# Refining a minibinder against a fungal NTF2 domain

The target was an NTF2 domain-containing protein from Neoarthrinium moseri. Its binding site ran along the N-terminal segment and adjoining helix and took in nearby loops, including a basic one near the C-terminus.

Target sequence: MPLPSIETQSKVATADRFVEHYYDALNKNQRGQLAQYYCSTSNKLTAASLTPDISFNGRVITSVPELQELLEKQGTPVHFEVLSYDAHPVNPHYIIGAPDAQAQSDKGDKLSFVVQVTGTVKFGKGDEATHKSFNESFVMVPHWEAQVKNAPRGLKRWLVASQNSRYL

Starting binder, an 86-residue helical miniprotein: SEEEMEEALRDLFYVMVVYSSEFEEWLRENRLLSPREFRELKRLARDFVEKDFMGDPGVDEAMRRVERFIRRHPRAMRELFREVYR

Backbone model:
Amino acid sequence: MPLPSIETQSKVATADRFVEHYYDALNKNQRGQLAQYYCSTSNKLTAASLTPDISFNGRVITSVPELQELLEKQGTPVHFEVLSYDAHPVNPHYIIGAPDAQAQSDKGDKLSFVVQVTGTVKFGKGDEATHKSFNESFVMVPHWEAQVKNAPRGLKRWLVASQNSRYL
Amino acid sequence: SEEEMEEALRDLFYVMVVYSSEFEEWLRENRLLSPREFRELKRLARDFVEKDFMGDPGVDEAMRRVERFIRRHPRAMRELFREVYR
Repeated sequence: MPLPSIETQSKVATADRFVEHYYDALNKNQRGQLAQYYCSTSNKLTAASLTPDISFNGRVITSVPELQELLEKQGTPVHFEVLSYDAHPVNPHYIIGAPDAQAQSDKGDKLSFVVQVTGTVKFGKGDEATHKSFNESFVMVPHWEAQVKNAPRGLKRWLVASQNSRYL
Repeated sequence: SEEEMEEALRDLFYVMVVYSSEFEEWLRENRLLSPREFRELKRLARDFVEKDFMGDPGVDEAMRRVERFIRRHPRAMRELFREVYR
């Protein structure tokens, strides 16, 4: 039986790490720390005028702090269970915000990709709990600051540039 | 180069964590690692991937532990690389 090719599966594998950590943060008392996942945390992407483009149930969310506030106000407890995800490239030649050396290199991850997530969200506990299906899509872009030899610690290698969330 | 090898290992381990059952079966079918040896590889891969994804300062030591495993199992790792990078 052949093994999966690294060339074809590396972004699904990266998406797996993102999905696990992102929804774990939502499900734990770490919801106030979501900013680390978004492109607004990168000086290079921000200097290139990239800001998080977030839509939640048809509402435009203007900042990550606003999203955090919205999520915290959904009532507690709220629990996300991911049922499936997939990922595929969007722009295979993504260099927005990249330093010249990285943009000109034949190495490194210079692409954007989408992560599509489906699952359920539970509101409340016990007999009064209600459930909804959810779909989220994320466009992930390179965190250029994280991809250099002397990178500061604590930086995610990929950041959310856009997000579209829908509860059903 | 060393940097190229480390980049290739990073990609391999991200994929291995997701497809661990497929990797275990393939390695067993080809008699390259025992189940116990694969459990060690899997643990090392998960530790590295978690630290790499989160930017943990322990990522360099995690890579060194991976490199030591490779030196102890050079045939298995060479065949694995050949298969996934064919």

All structures and outcomes here were computed, and none was measured experimentally.

In the starting model, binder Phe53 lay against target Arg17, Phe18, His21 and Lys156, while binder Phe23, Trp26 and Val84 gathered around target Leu3. Each trial made several substitutions in the best design so far and was compared with that design. Substitutions always refer to the binder.

## 1. Phe53Leu and Val59Ile

The Phe53Leu, Val59Ile variant was predicted to engage the target less strongly than the starting design. Leucine kept the contacts with target Arg17 and His21 but lost Phe18 and Lys156, suggesting that it filled the site less fully than the ring. Position 59 lost only a faint contact with target Arg153.

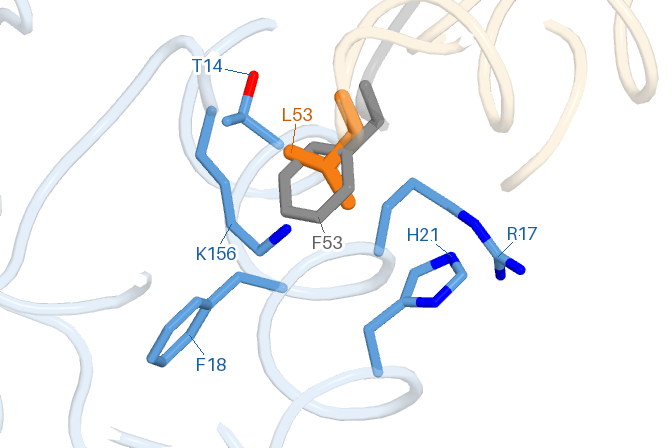
Phe53Leu beside target Thr14, Arg17, Phe18, His21 and Lys156, with the old side chain gray, the new one orange and target residues blue. These views use one predicted model apiece and draw its polar contacts as dashes; a bond that most other predictions lack is treated as absent in the text.

## 2. Phe53Leu and Asp56Leu

With Phe53Leu and Asp56Leu, the binder's predicted grip was far worse, and it could not be placed reliably. Since Phe53Leu had allowed a defined complex in trial 1, the added hydrophobic loop residue may have compounded the damage, although Asp56 had made no steady target contact.

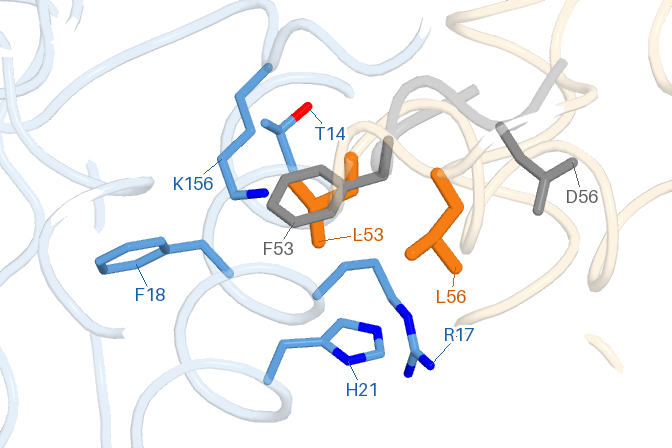
Phe53Leu and Asp56Leu, with target Arg17, Phe18, His21 and Lys156.

## 3. Glu4Phe, Phe53Met and Glu83Pro

Glu4Phe, Phe53Met and Glu83Pro seemed to hurt modelled binding badly, leaving no dependable structure. They removed a salt bridge to target Lys107, took away the ring beside target Phe18 and put proline into a helix. Any of these could have contributed.

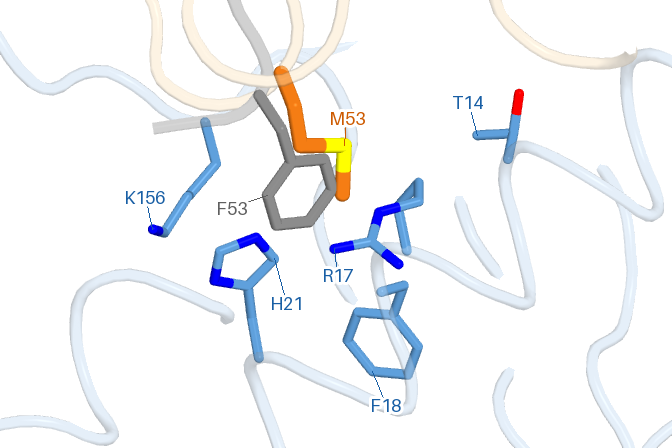
Phe53Met near target Arg17, Phe18, His21 and Lys156.

## 4. Tyr19Val and Met54Trp

Tyr19Val and Met54Trp reduced predicted engagement, and the binder's placement became uncertain. Tyr19 had hydrogen-bonded to target Gln9, which a valine side chain cannot do. Met54 had rested against target His21 and Lys156, where rigid tryptophan may have fitted poorly.

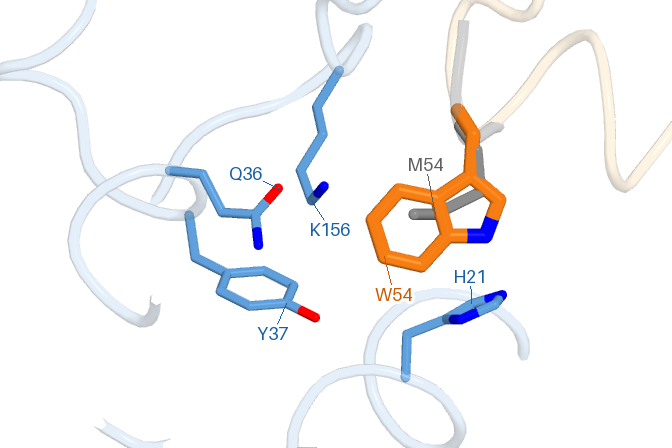
Met54Trp near target His21, Gln36, Tyr37 and Lys156.

## 5. Val84Ile and Tyr85Lys

The effect of Val84Ile and Tyr85Lys on computed binding was neutral. Isoleucine preserved valine's hydrophobic contacts with target Leu3 and Ile6, while lysine gave up tyrosine's contact with target Ile6. The starting design remained the best design so far.

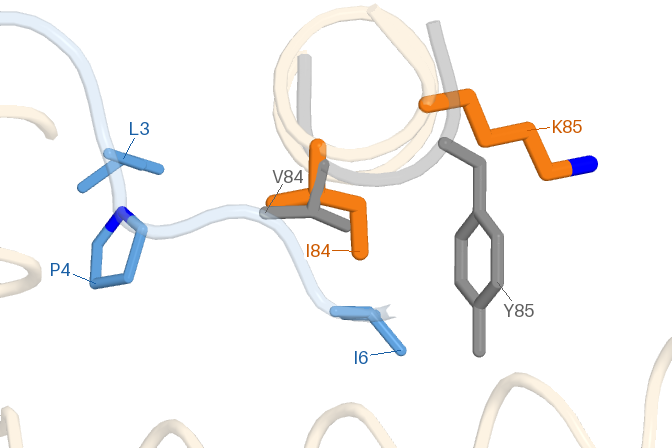
Val84Ile and Tyr85Lys near target Leu3, Pro4 and Ile6.

## 6. Met5Leu, Arg31Gly and Glu50Asp

The Met5Leu, Arg31Gly, Glu50Asp variant was predicted to engage the target more strongly, and all three substitutions were carried forward. Asp50 kept glutamate's salt bridge to target Arg17 and hydrogen bond to His21, and also settled against that histidine. Binder Phe53 gained contact with target Trp158 and a backbone hydrogen bond to Arg157.

Aspartate is one methylene shorter than glutamate and may have let the helix sit closer. Positions 5 and 31 made no steady target contact, though indirect contributions could not be excluded.

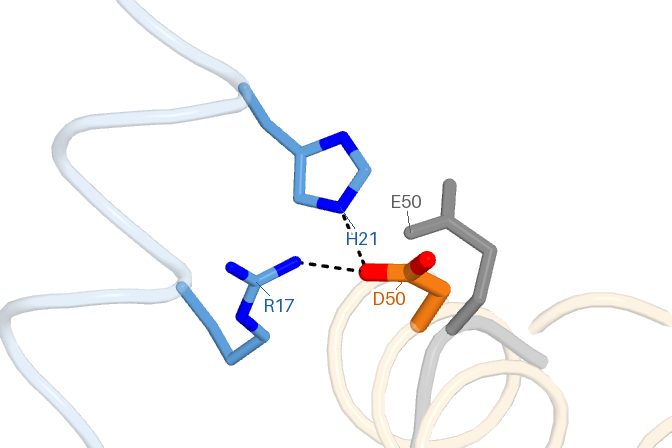
Glu50Asp beside target Arg17 and His21.

## 7. Asp11Val and Phe53Met

With Asp11Val and Phe53Met, the modelled grip was far worse, and no reliable complex emerged. Asp11 had only grazed target Ile6, whereas Phe53 had nestled among target Thr14, Arg17, Phe18, His21 and Trp158. Exchanging that ring for a flexible chain was the likelier cause.

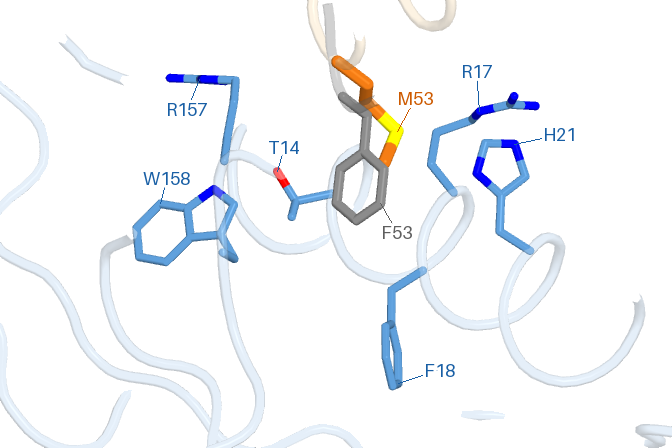
Phe53Met near target Arg17, Phe18, His21, Arg157 and Trp158.

## 8. Asp11Glu, Glu22Asn and Asp56Glu

Asp11Glu, Glu22Asn and Asp56Glu appeared to hurt predicted binding severely. Glu11 reached target Ile6 more fully, Asn22 skimmed the target's N-terminus, and Glu56 lost a faint contact with target Arg153. These small changes explained little, but elsewhere binder Asp50 lost its hold on target His21, and binder Phe53 its backbone bond to target Arg157.

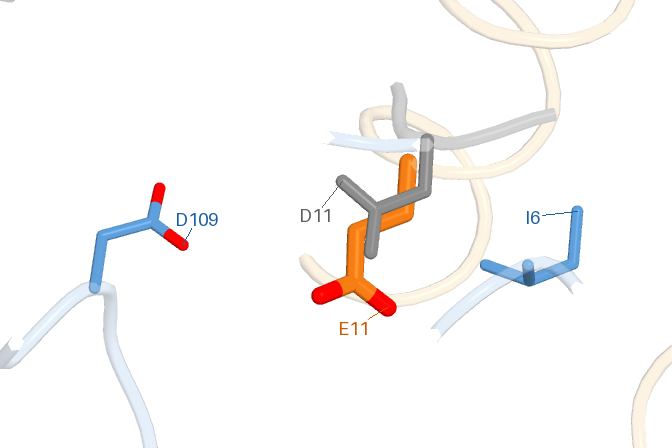
Asp11Glu near target Ile6 and Asp109.

## 9. Glu3Lys and Arg10Gln

Computed engagement fell sharply with Glu3Lys and Arg10Gln. Position 3 made no steady contact before or after. Arg10 had lain against target Arg157 despite their shared charge, as flat guanidinium groups can, and glutamine hardly reached it. The hydrogen bonds from binder Asp50 and Phe53 also disappeared, so removing an apparent repulsion brought no net benefit here.

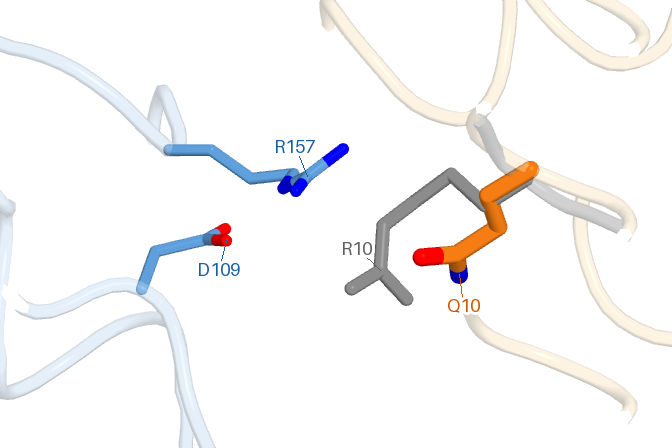
Arg10Gln near target Asp109 and Arg157.

## 10. Leu12Ile and Gly55Glu

The effect of Leu12Ile and Gly55Glu on predicted binding was strongly detrimental. Glu55 touched target Gly154 and Leu155 but lacked glycine's backbone hydrogen bond to Gly154, and binder Asp50 let go of target His21. Glycine permits backbone shapes that other residues resist, which this loop may have needed. New contacts with target Ile6, including one from Ile12, did not compensate.

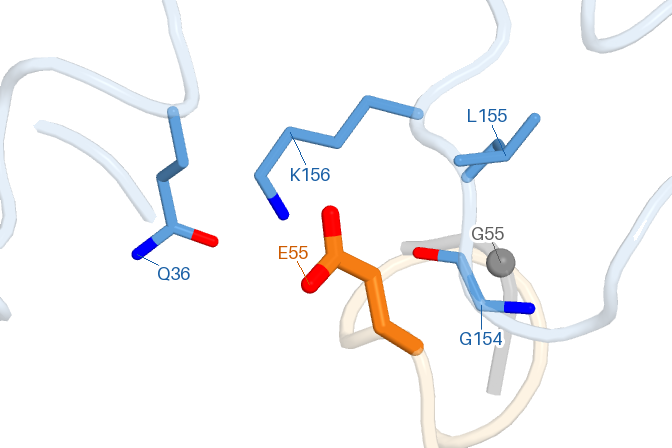
Gly55Glu near target Gly154, Leu155 and Lys156.

## 11. Pro57Glu and Phe81Met

The Pro57Glu, Phe81Met variant was predicted to bind more strongly and became the best design so far. Glu57 lay against target Arg153, as proline had, and position 81 had no steady target contact in either form. An acid might suit this basic loop, but no new salt bridge appeared, and the contacts left the gain unexplained.

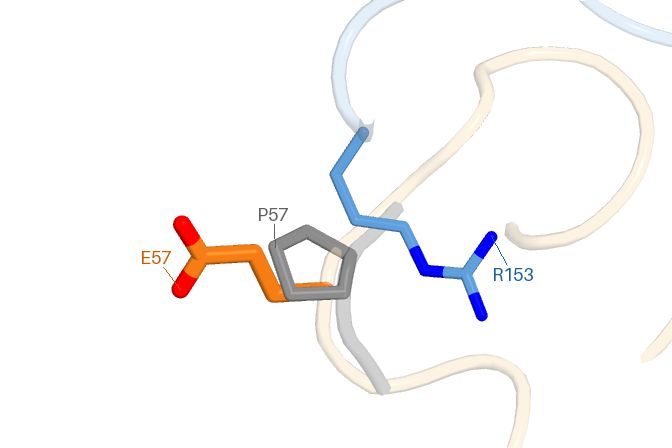
Pro57Glu beside target Arg153.

## 12. Phe53Trp and Gly55Trp

With Phe53Trp and Gly55Trp, the computed grip was far worse. Both positions kept their backbone hydrogen bonds. Trp53 added contacts with target His21, Tyr37 and Lys156 but lost Trp158, while Trp55 reached target Ala151 and Arg153. The bulk may have shifted the binder, since its Glu4 lost the salt bridge to target Lys107 and its Arg10 no longer rested on target Arg157.

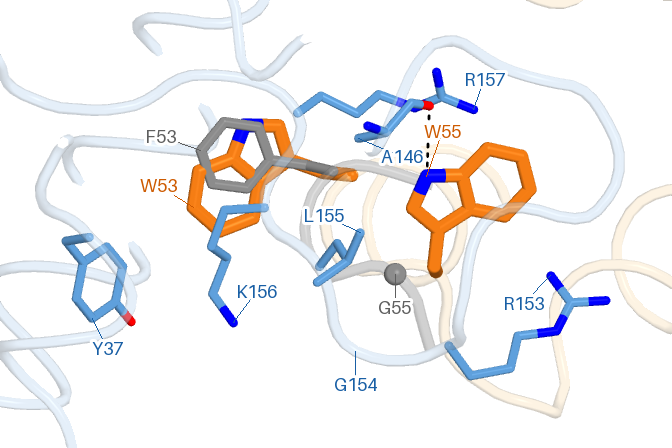
Phe53Trp and Gly55Trp near target Tyr37, Arg153, Gly154, Lys156 and Arg157.

## 13. Glu22Ile, Arg46Ser and Val49Ile

Glu22Ile, Arg46Ser and Val49Ile seemed to do little to modelled binding and were not kept. Ile22 made fuller contact with target Met1 and Leu3, and Ile49 stayed against target Arg17. Ser46 shed both a salt bridge to target Glu20 and a possible repulsion from Arg17, so gains and losses may have cancelled.

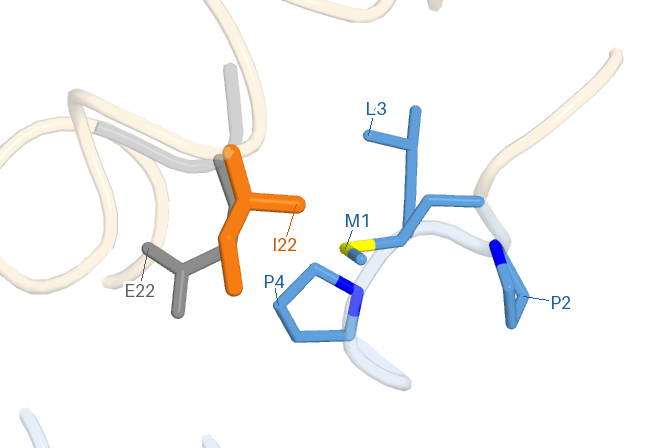
Glu22Ile near target Met1, Pro2, Leu3 and Pro4.

## 14. Asp50Glu and Val84Ala

Asp50Glu and Val84Ala lowered predicted engagement. Glu50 retained the polar bonds to target Arg17 and His21 but no longer sat snugly against the histidine, and the smaller Ala84 lost target Leu3. This agreed with trial 6 in suggesting a preference for aspartate, though neither trial isolated it.

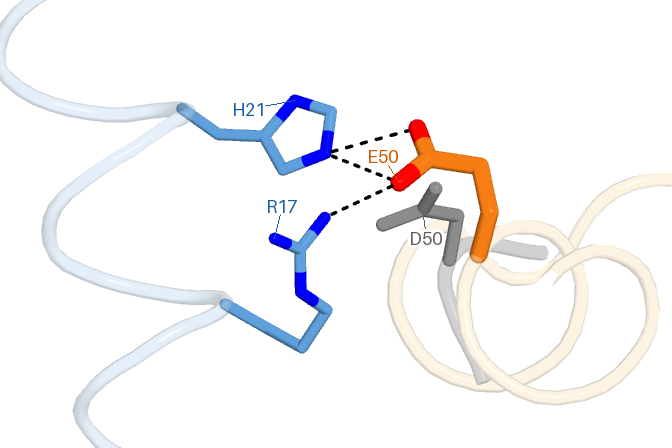
Asp50Glu beside target Arg17 and His21.

## 15. Arg10Asp and Asp50Ser

The effect of Arg10Asp and Asp50Ser on computed binding was severely detrimental, and the binder found no dependable position. Arg10 had formed a salt bridge with target Asp109, which aspartate would tend to repel. Uncharged serine could not replace the bridge from Asp50 to target Arg17.

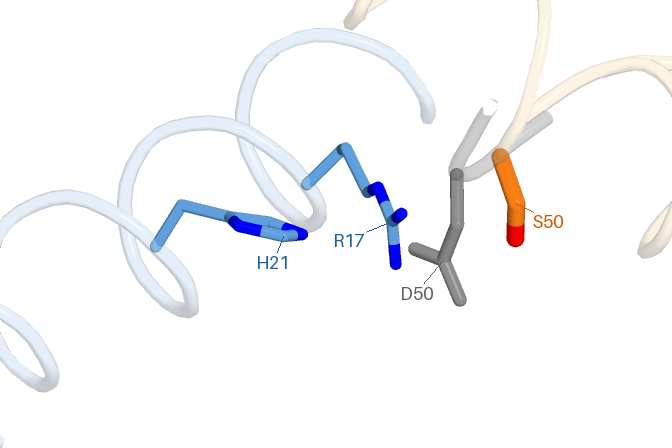
Asp50Ser beside target Arg17 and His21.

## 16. Glu4Lys and Tyr14Asn

The Glu4Lys, Tyr14Asn variant was predicted to engage the target more strongly, and both substitutions were carried forward. Position 4 lost its salt bridge to target Lys107, but binder Glu3 took over that pairing. Tyr14 had covered target Ala13, Thr14 and Arg17, whereas asparagine only brushed Ala13 and Arg17. A smaller residue may have eased crowding, but the contacts gave no clear explanation.

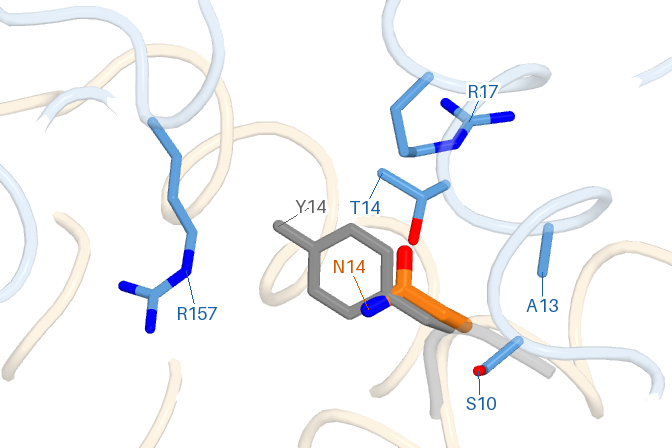
Tyr14Asn near target Ser10, Ala13, Thr14 and Arg17.

## 17. Lys4Asp and Asp56Glu

With Lys4Asp and Asp56Glu, the predicted grip was about the same, and neither was kept. Asp4 took the salt bridge to target Lys107 from binder Glu3, exchanging one acid partner for another. Position 56 went from grazing target Arg153 to forming a backbone hydrogen bond with it, while binder Asp50 sat less closely against target His21.

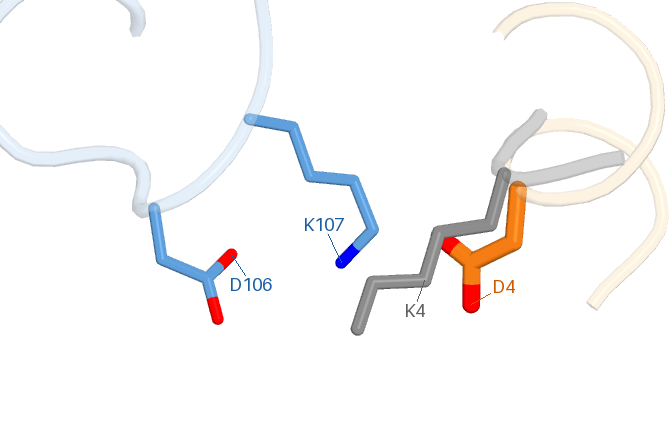
Lys4Asp near target Asp106 and Lys107.

## 18. Glu57Arg and Glu83Lys

Glu57Arg and Glu83Lys seemed to leave modelled binding much as it was and were not adopted. Arg57 still lay against target Arg153 despite the like charge, and position 83 stayed at the fringe of target Leu3. This tolerance argued against simple charge attraction as the explanation for trial 11.

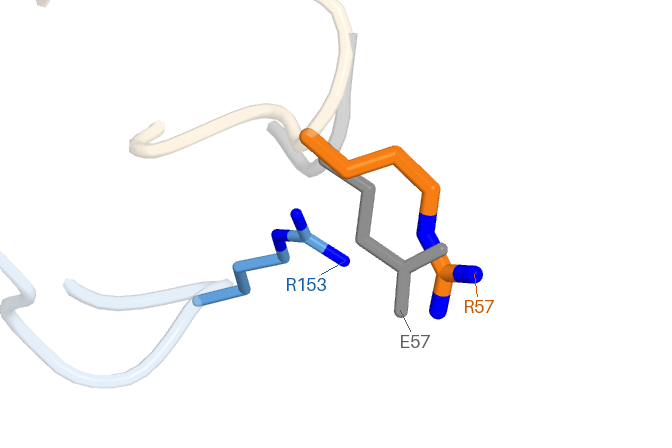
Glu57Arg beside target Arg153.

## The final design and what the target favored

The overall best design came from trial 16. It carried Glu4Lys, Met5Leu, Tyr14Asn, Arg31Gly, Glu50Asp, Pro57Glu and Phe81Met. Its predicted binding was far better than the starting design's, and its interface was modelled with confidence.

Final binder: SEEKLEEALRDLFNVMVVYSSEFEEWLRENGLLSPREFRELKRLARDFVDKDFMGDEGVDEAMRRVERFIRRHPRAMRELMREVYR

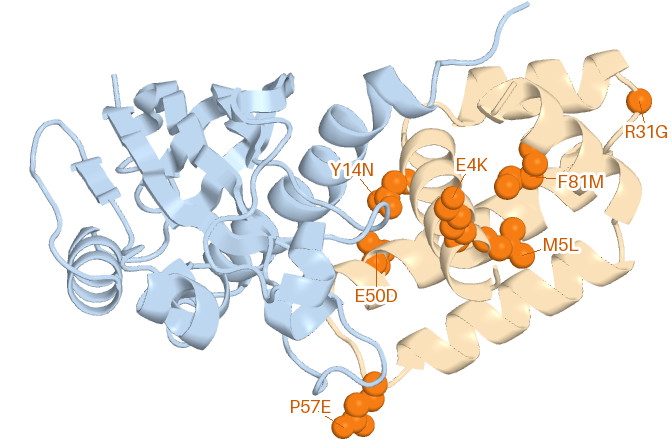
The whole final complex, with the target pale blue, the binder pale orange and side chains that differ from the start as orange spheres.

Because substitutions always came in groups, the preferences at individual positions were inferred. At the center, the predictions favored phenylalanine at binder position 53, set among target Arg17, Phe18, His21 and Trp158 with its backbone bonded to Arg157. Every variant with leucine, methionine or tryptophan there fared worse. They also favored a short acid at binder position 50, serving target Arg17 and His21, and glycine at binder position 55, beside target Gly154.

Around this center, the favored designs kept binder Arg10 against target Arg157, binder Met54 against target His21 and Lys156, and binder Tyr19 bonded to target Gln9. The binder's hydrophobic Val15, Phe23, Trp26 and Val84 covered the patch formed by target Leu3, Pro4 and Ile6. An acid at binder position 3 or 4 paired with target Lys107. Binder position 14 did not need an aromatic ring, and positions 57, 83 and 85 tolerated changes of charge.

The predictions weighed against resizing binder Phe53, adding a side chain at Gly55, or removing the charges of Arg10 and Asp50. They favored keeping the central fit and its hydrogen bonds intact over adding contacts at the edges.